Side-chain replacements in a nanobody against a SUF system NifU family protein

The target is the SUF system NifU family Fe-S cluster assembly protein from a Hydrogenedentes bacterium.

Target sequence: MADSRNLYEQVILDHNKNPRNYGKPAAADTIIDGLNPLCGDSFKIYVAFQNDVIECLHFEGDGCALSKASASLMTVLLEGKTREAALELEEALAAMLKSSPDTPVDESILGPLAAFSGVREYPTRIKCVMVAWQALAAAFSNRR

Starting nanobody, numbered sequentially along the chain: EVQLVESGGGLVQAGGSLRLSCVASGIITLVGKLAWYRQPPGNERDWVATIAGSITNYADSVKGRFTVSRDNAKNTLYLQMNSLEPEDTATYYCWDLLYNIWGQGTLVTVSS

In silico complex, binder last:
């Protein structure tokens, strides 16, 4: 699929330049800090729940292009999902990023997160992609 | 090329119903936040409804009459429009917030 690489590059660029759900919302149940000192990433993640469903998911802060795009995608993909679905997707993303760059990516599971598959060639950049996801997963697992 | 394609528009009498569909072609899956907008003749594009996972939101003018939904197996977004009024006459567009892409639109005309 020659067109998928170009699409994924555009998604990363767009989410970095025009981050979704950016800024402090009117109300949040929980505020989560995401830090990656290696790249200087520092995010606040704002979550509000309706029962077990993520009703609102916003973020703000500073980071490299990959961390910002990843956080933006996270908010769009997880809004309206359960905590369990969020943890499952985080686990799938982490597993893909740790796999060999030659390992085919299952786009049926990862969807647009397949955009980060090329990051596998740059292990220090994996942390940039995962900062917001790992912070959220830790908070959802009641681990601090 | 990636595109969204709306269908289901047409002419309907006031009080009637229509169901609009929006399907993605190409390599994308509709997994993020999706919206319906409409553009009445001679006017600007107005927000109608948004769906993100199980969370839906509606413009006040359509609450109780319109229902947004999606079928993940068919990669399709729907808008069920009931109790249609002449003021609902517009070209209806779907928008994928994640990919920032719009469909070409489907015309709905509601006659008195």
């Amino acid at each position: 699929m020659a067109d998928s690489r170009n699409l994924y590059e555009q998604v990363i660029l767009d989410h970095n330049k025009n981050p979704r759900n950016y800024g402090k919302p009117a109300a949040a149940d929980t505020i989560i800090d995401g830090l990656n000192p290696l790249c200087g990433d520092s995010f606040k993640i704002y979550v509000a729940f309706q029962n077990d469903v993520i009703e609102c998911l916003h973020f703000e802060g500073d980071g490299c292009a990959l961390s910002k795009a990843s956080a933006s995608l996270m908010t769009v993909l997880l809004e309206g999902k359960t905590r369990e679905a969020a943890l499952e997707l985080e686990e799938a993303l982490a597993a893909m990023l740790k796999s060999s760059p030659d390992t085919p990516v299952d786009e049926s599971i990862l969807g647009p997160l397949a955009a980060f598959s090329g990051v596998r060639e740059y292990p220090t950049r994996i942390k940039c992609v995962m900062v917001a996801w790992q912070a959220l997963a830790a908070a959802f697992s009641n681990r601090r | 090329e990636v595109q969204l394609v709306e269908s289901g528009g047409g002419l309907v009498q006031a009080g009637g119903s229509l169901r609009l569909s929006c399907v993605a072609s190409g390599i994308i899956t509709l997994v993020g936040k999706l919206a319906w907008y409409r553009q009445p003749p001679g006017n600007e594009r107005d927000w109608v409804a948004t769906i993100a996972g199980s969370i839906t939101n509606y413009a006040d003018s359509v609450k109780g009459r319109f229902t947004v939904s999606r079928d993940n197996a068919k990669n399709t977004l729907y808008l069920q429009m009931n109790s249609l009024e002449p003021e609902d006459t517009a070209t209806y567009y779907c928008w994928d917030l994640l990919y920032n892409i719009w469909g070409q639109g489907t015309l709905v005309t509601v006659s008195s």

All structures and effects described here are computed predictions, and none comes from a measurement.

The first mutant of the starting design, which serves as the parent, is I28V+G32M. In CDR1, Ile28 grazes the target's Leu7, and Gly32 grazes its Val76. Computed binding goes down sharply, and the model cannot place the mutant reliably. Methionine may need room that glycine leaves unfilled, although the two replacements cannot be judged separately.

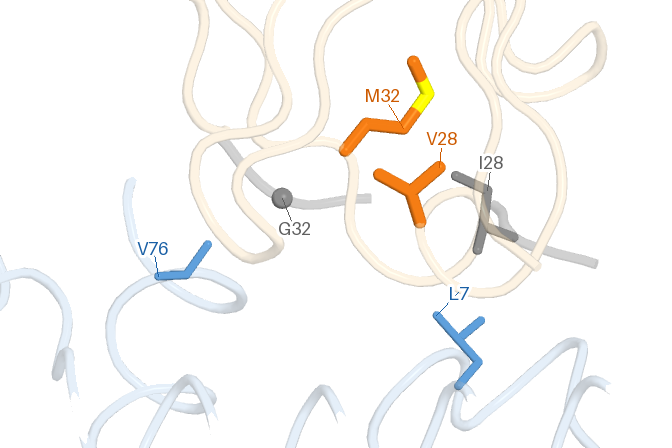
I28V+G32M is laid onto the parent's pose near target Leu7 and Val76, with old side chains gray, new ones orange and target residues blue. In every panel, a dashed line is a polar contact in that particular model; the text counts only contacts that most of the models share.

The next mutant is A52N+S54I+Y99M. In CDR2, Ala52 rests against target Glu79 and Ser54 hydrogen-bonds to the backbone of target Gly80, while Tyr99 of CDR3 lies on the target's Leu7, Val11 and Pro112. Computed binding goes far down, with no dependable model of the complex. Removing both a hydrogen-bonding hydroxyl and a broad aromatic ring could loosen separate parts of the interface.

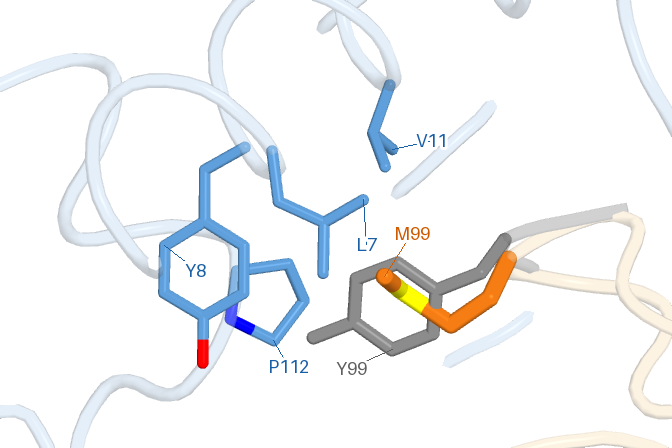
Y99M is shown with target Leu7, Tyr8, Val11 and Pro112.

In V31W+G32I+L97W, three side chains grow. Besides Gly32, the sites are Val31, which touches target Leu77 and Pro112, and Leu97, which lies against target Arg20 and hydrogen-bonds to it through the backbone. The result is a steep drop in computed binding. No convincing pose emerges, possibly because the added bulk keeps the loops from seating.

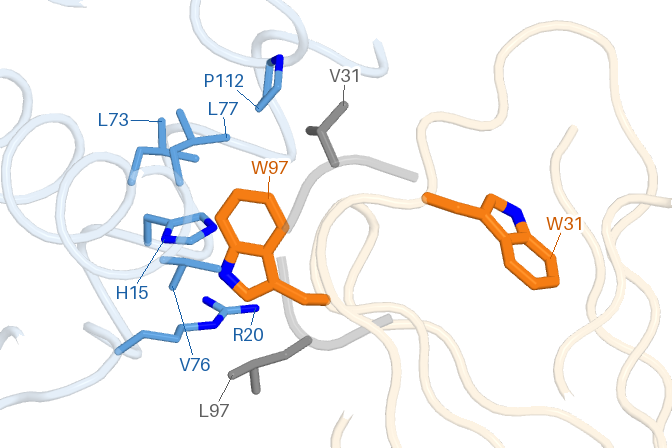
L97W and V31W appear with target His15, Arg20, Leu73, Val76, Leu77 and Pro112.

I27F+L98R alters two aliphatic residues. Ile27 contacts the target's Met1, Ser4 and Leu7. Leu98 sits among target Leu73, Val76, Leu77 and Pro112, and its backbone hydrogen-bonds to target His15 and Arg20. Computed binding goes down heavily, and the binder's position becomes uncertain. A charged arginine would be costly to bury in such a nonpolar patch, though Phe27 may share the blame.

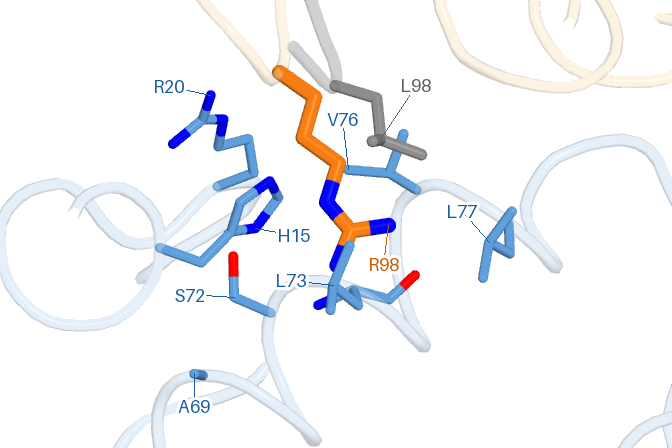
L98R is laid onto the parent's pose beside target His15, Arg20, Leu73, Val76 and Leu77.

With I27S+G32R, the replacements fall on Ile27, at the target's amino terminus, and Gly32, beside target Val76. Here too computed binding goes far down without a trustworthy pose. Serine offers little nonpolar surface, and arginine may crowd the loop. Every mutant that enlarges Gly32 has fared this way, but each also carries other replacements.

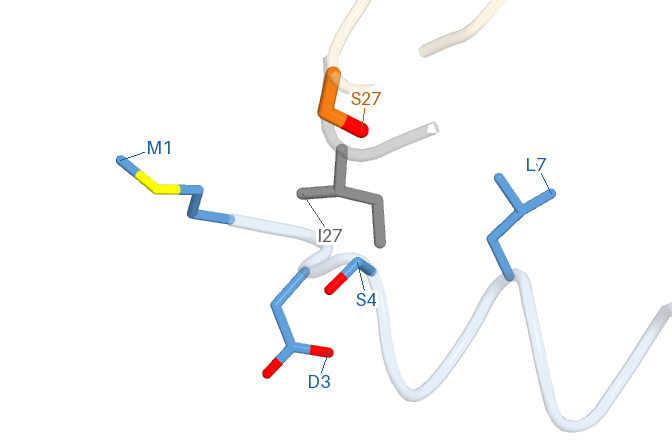
I27S is shown near target Met1, Asp3, Ser4 and Leu7.

I55L+N57K lies in CDR2, where Ile55 covers the target's Val53, Glu55 and Gly80 and Asn57 has no persistent partner. Computed binding goes up, and this mutant becomes the parent. Leu55 touches the same residues and Lys57 makes no lasting contact, so the contacts leave the gain unexplained. Leucine may fit the target's strand better, or lysine may benefit from the negative charge of nearby target Glu55.

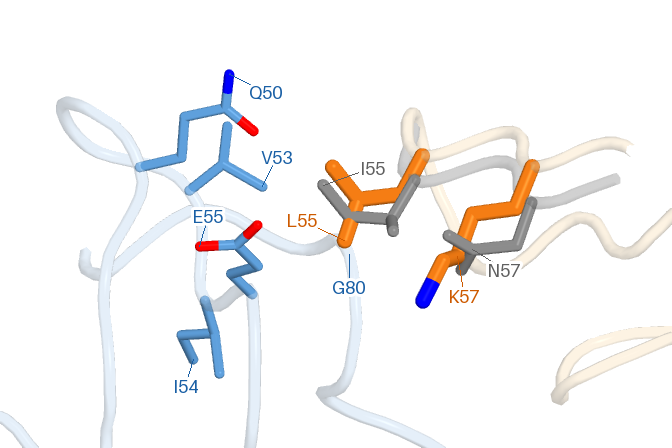
I55L+N57K appears with target Gln50, Val53, Ile54, Glu55 and Gly80.

L55Q+Y99V replaces the new Leu55, on target Val53, Glu55 and Gly80, and Tyr99, which in this parent touches target Leu7 and Val11. Relative to the parent, computed binding goes down a long way. Gln55 loses target Val53, and Val99 reaches only target Val11. A polar side chain at one site and a short one at the other probably leave nonpolar surface uncovered.

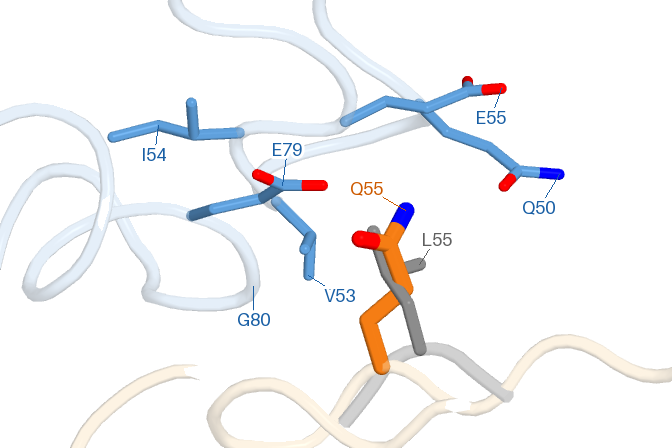
L55Q is shown with target Val53, Glu55, Glu79 and Gly80.

The same two sites become phenylalanine and tryptophan in L55F+Y99W+N100L, which also replaces Asn100, a residue that just brushes target Asp14 and Arg20. A large fall in computed binding follows. Leu100 settles against target Asn18 and Arg20, and Leu97 picks up target Val76, but Phe55 retains only target Glu55 and Trp99 only target Val11. Larger rings touch fewer residues here, which suggests that shape matters more than size.

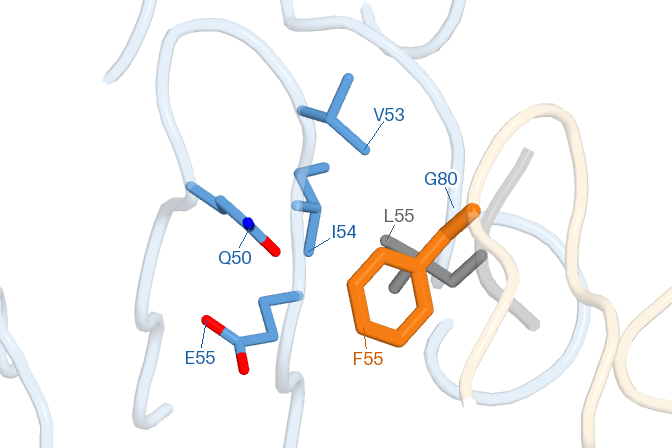
L55F appears beside target Gln50, Val53, Ile54, Glu55 and Gly80.

I28P+V31I+K33R lies wholly in CDR1. Ile28 skims target Leu7, Val31 meets target Leu77 and Pro112, and Lys33 forms a salt bridge with target Glu79. Computed binding goes up, making this mutant the new parent. Pro28 rests on target Tyr8, Ile31 keeps valine's partners, and Arg33 holds the salt bridge while adding a hydrogen bond to target Asn21. Leu97 gains target Val76, although Ile27 loses target Ser4 and Leu98 loses target Leu73 and Leu77. Proline may stiffen the loop, and arginine's forked end can serve two partners, but no single replacement can be credited.

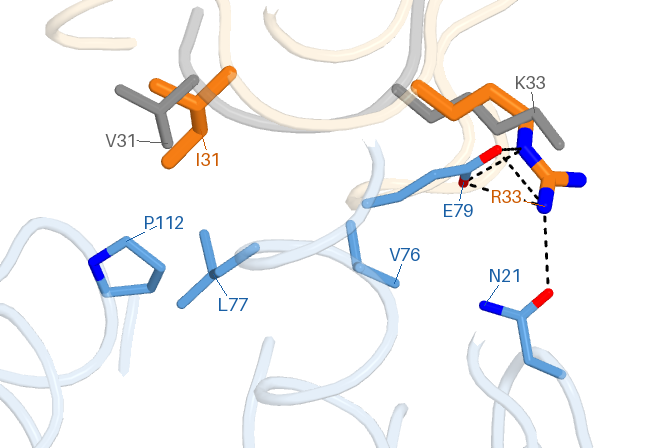
V31I and K33R are shown with target Asn21, Val76, Leu77, Glu79 and Pro112.

In T56I+L97K, Thr56 has no regular contact with the target, whereas Leu97 lies against its Arg20 and Val76. Computed binding goes down markedly. Ile56 also finds no partner. Lys97 preserves leucine's contacts and adds a hydrogen bond to target Asn21 and a salt bridge to target Glu79, but Arg33 loses Asn21 and Ile31 loses target Leu77. Lysine may compete with Arg33 for the same polar groups, though Ile56 could also be responsible.

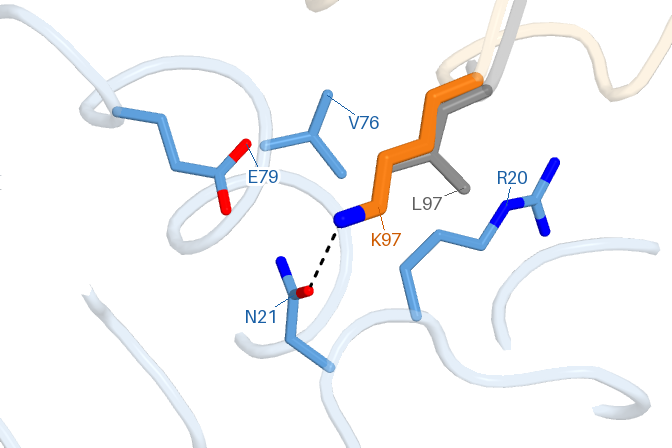
L97K appears with target Arg20, Asn21, Val76 and Glu79.

A52Q+L55M+L97M puts long, flexible side chains in place of Ala52, on target Glu79, Leu55, now on target Glu55 and Gly80, and Leu97, on target Arg20 and Val76. The mutant's computed binding goes far down. Met97 keeps leucine's contacts, Met55 trades target Gly80 for Val53, and Gln52 only grazes target Glu79 and Gly80. Ser54 loses its hydrogen bonds to Gly80, and Arg33 its bond to target Asn21. Glutamine's bulk may push CDR2 out of position.

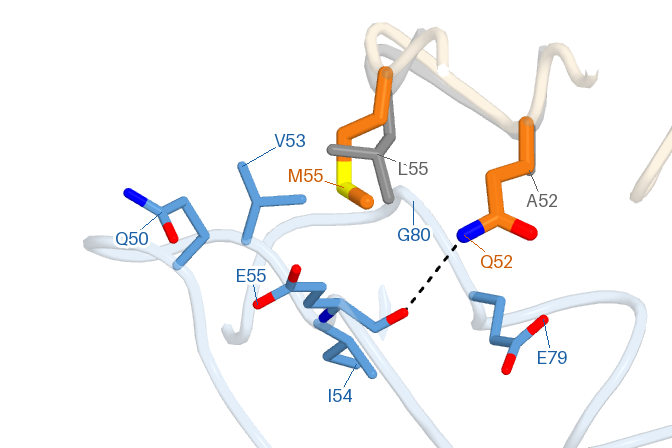
L55M and A52Q are shown with target Val53, Glu55, Glu79 and Gly80.

P28L+R33E+S54H changes Pro28, on target Tyr8, Arg33, bonded to target Asn21 and Glu79, and Ser54, bonded to target Gly80. Computed binding goes down steeply. Glu33 brings a negative charge close to Glu79, so repulsion is a likely contributor, and Ala52 loses touch with that glutamate. Leu28 merely brushes target Leu7, while His54 keeps only the backbone-to-backbone hydrogen bond to Gly80.

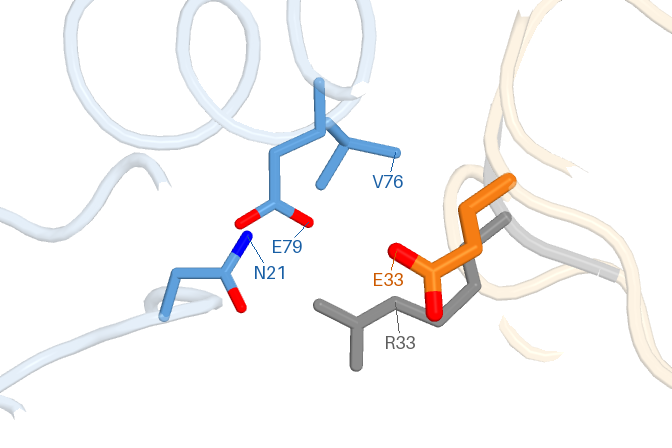
R33E appears near target Asn21, Val76 and Glu79.

A52V+L97K enlarges Ala52, beside target Glu79, and again substitutes lysine for Leu97, beside target Arg20 and Val76. Computed binding goes down, though less than with T56I+L97K. Val52 still touches Glu79, and Lys97 bonds to both target Asn21 and Glu79. Arg33 switches from Asn21 to the backbone of target Glu55, Leu55 gains target Gln50, and Ser54 loses its hydrogen bonds to target Gly80. The new interactions seem to come at the expense of existing ones.

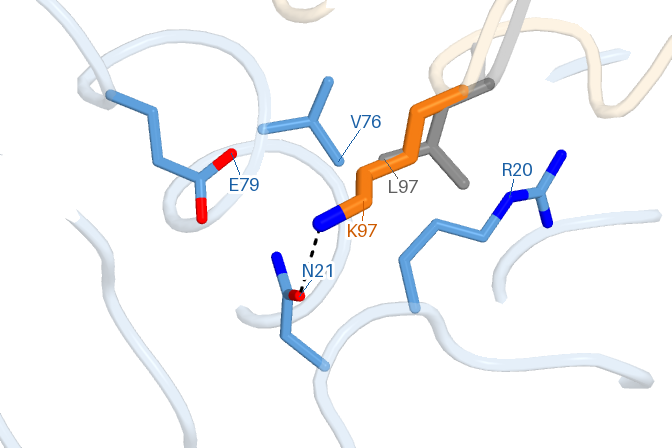
L97K is shown with target Arg20, Asn21, Val76 and Glu79.

L34Q+A52V+L97K repeats that pair and adds a replacement at Leu34, a CDR1 residue without a stable target contact. Computed binding stays about level with the parent, which is retained. Gln34 has no steady partner either, and Lys97 and Arg33 behave as in the preceding mutant. Val52 also reaches target Gly80, to which Ser54 now loses only its backbone-to-backbone bond, while Ile31 loses target Leu77. Because L34Q alone separates these two mutants, it appears to offset the loss, perhaps indirectly by adjusting the loops.

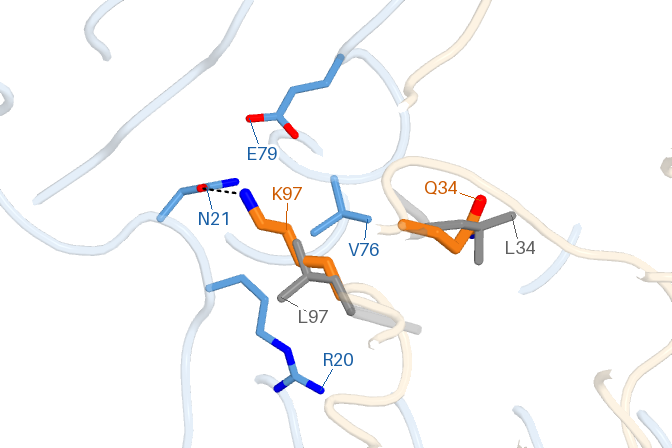
L97K and L34Q appear with target Arg20, Asn21, Val76 and Glu79.

P28I+S54D+L98I involves all three loops. Pro28 touches target Tyr8, Ser54 bonds to target Gly80, and Leu98 contacts target Val76 and Pro112, with backbone hydrogen bonds to target His15 and Arg20. There is a large decrease in computed binding. Ile28 has no lasting contact, Asp54 scarcely meets Gly80, and Ala52 loses target Glu79. Ile98 adds target Leu77 but gives up the bond to Arg20. Arg33 gains target Val76 and Tyr99 regains Pro112, yet such extra packing apparently cannot make up for the lost hydrogen bonds.

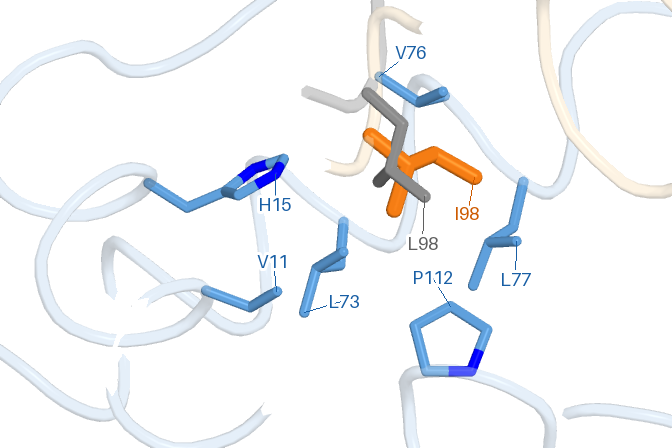
L98I is shown among target Val11, His15, Leu73, Val76, Leu77 and Pro112.

P28I+R33K+K57N restores three starting residues. In the parent, Pro28 meets target Tyr8, Arg33 bonds to target Asn21 and Glu79, and Lys57 now forms a salt bridge with target Glu55. Computed binding goes down. Ile28 only skims target Leu7, Lys33 keeps Glu79 without Asn21, and Asn57 has no steady partner. Packing shifts elsewhere in both directions, and Leu98 loses its hydrogen bond to target Arg20. The three replaced residues therefore seem useful as a group.

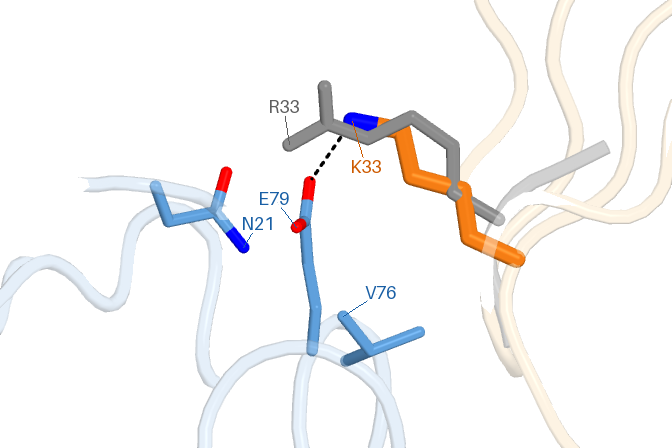
R33K appears with target Asn21, Val76 and Glu79.

The best design overall is I28P+V31I+K33R+I55L+N57K. Its computed binding is far above that of the starting nanobody, and its interface is modelled with confidence.

Final sequence: EVQLVESGGGLVQAGGSLRLSCVASGIPTLIGRLAWYRQPPGNERDWVATIAGSLTKYADSVKGRFTVSRDNAKNTLYLQMNSLEPEDTATYYCWDLLYNIWGQGTLVTVSS

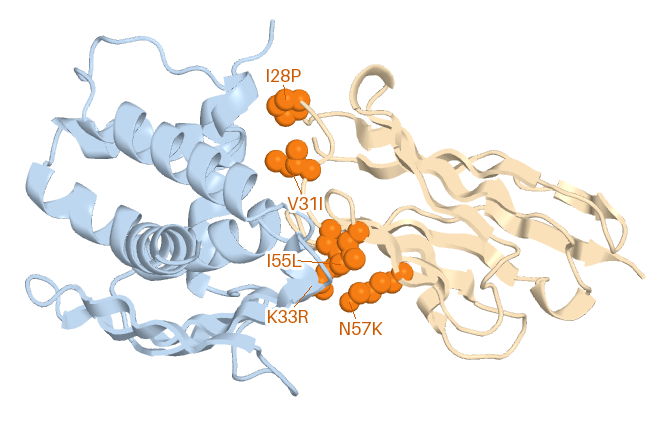
The whole final complex is shown with the target pale blue, the binder pale orange and the side chains that differ from the start as orange spheres.

For this target, the predictions favor well-fitted nonpolar side chains on the helical surface. The binder's Ile27, Tyr99 and framework Val2 cover target Leu7, with Tyr99 also on Val11, and Pro28 meets target Tyr8. Ile31, Leu97 and Leu98 share the patch formed by target Val76, Leu77 and Pro112, while the CDR3 backbone hydrogen-bonds to target His15 and Arg20. Toward the acidic residues, the predictions favor Arg33 opposite target Glu79 and Asn21, and Lys57 opposite target Glu55. Between them, a small Ala52, a hydrogen-bonding Ser54 and an aliphatic Leu55 fit around target Gly80.

Since replacements were made in groups, the cautions are inferences. The predictions argue against bulk at binder positions 32 and 52, a negative charge at 33, a buried charge at 98, a polar or aromatic residue at 55, and the loss of Ile27, Ser54 or Tyr99. A lysine at 97 adds a salt bridge but never improves computed binding, so a new contact is best judged together with those it displaces.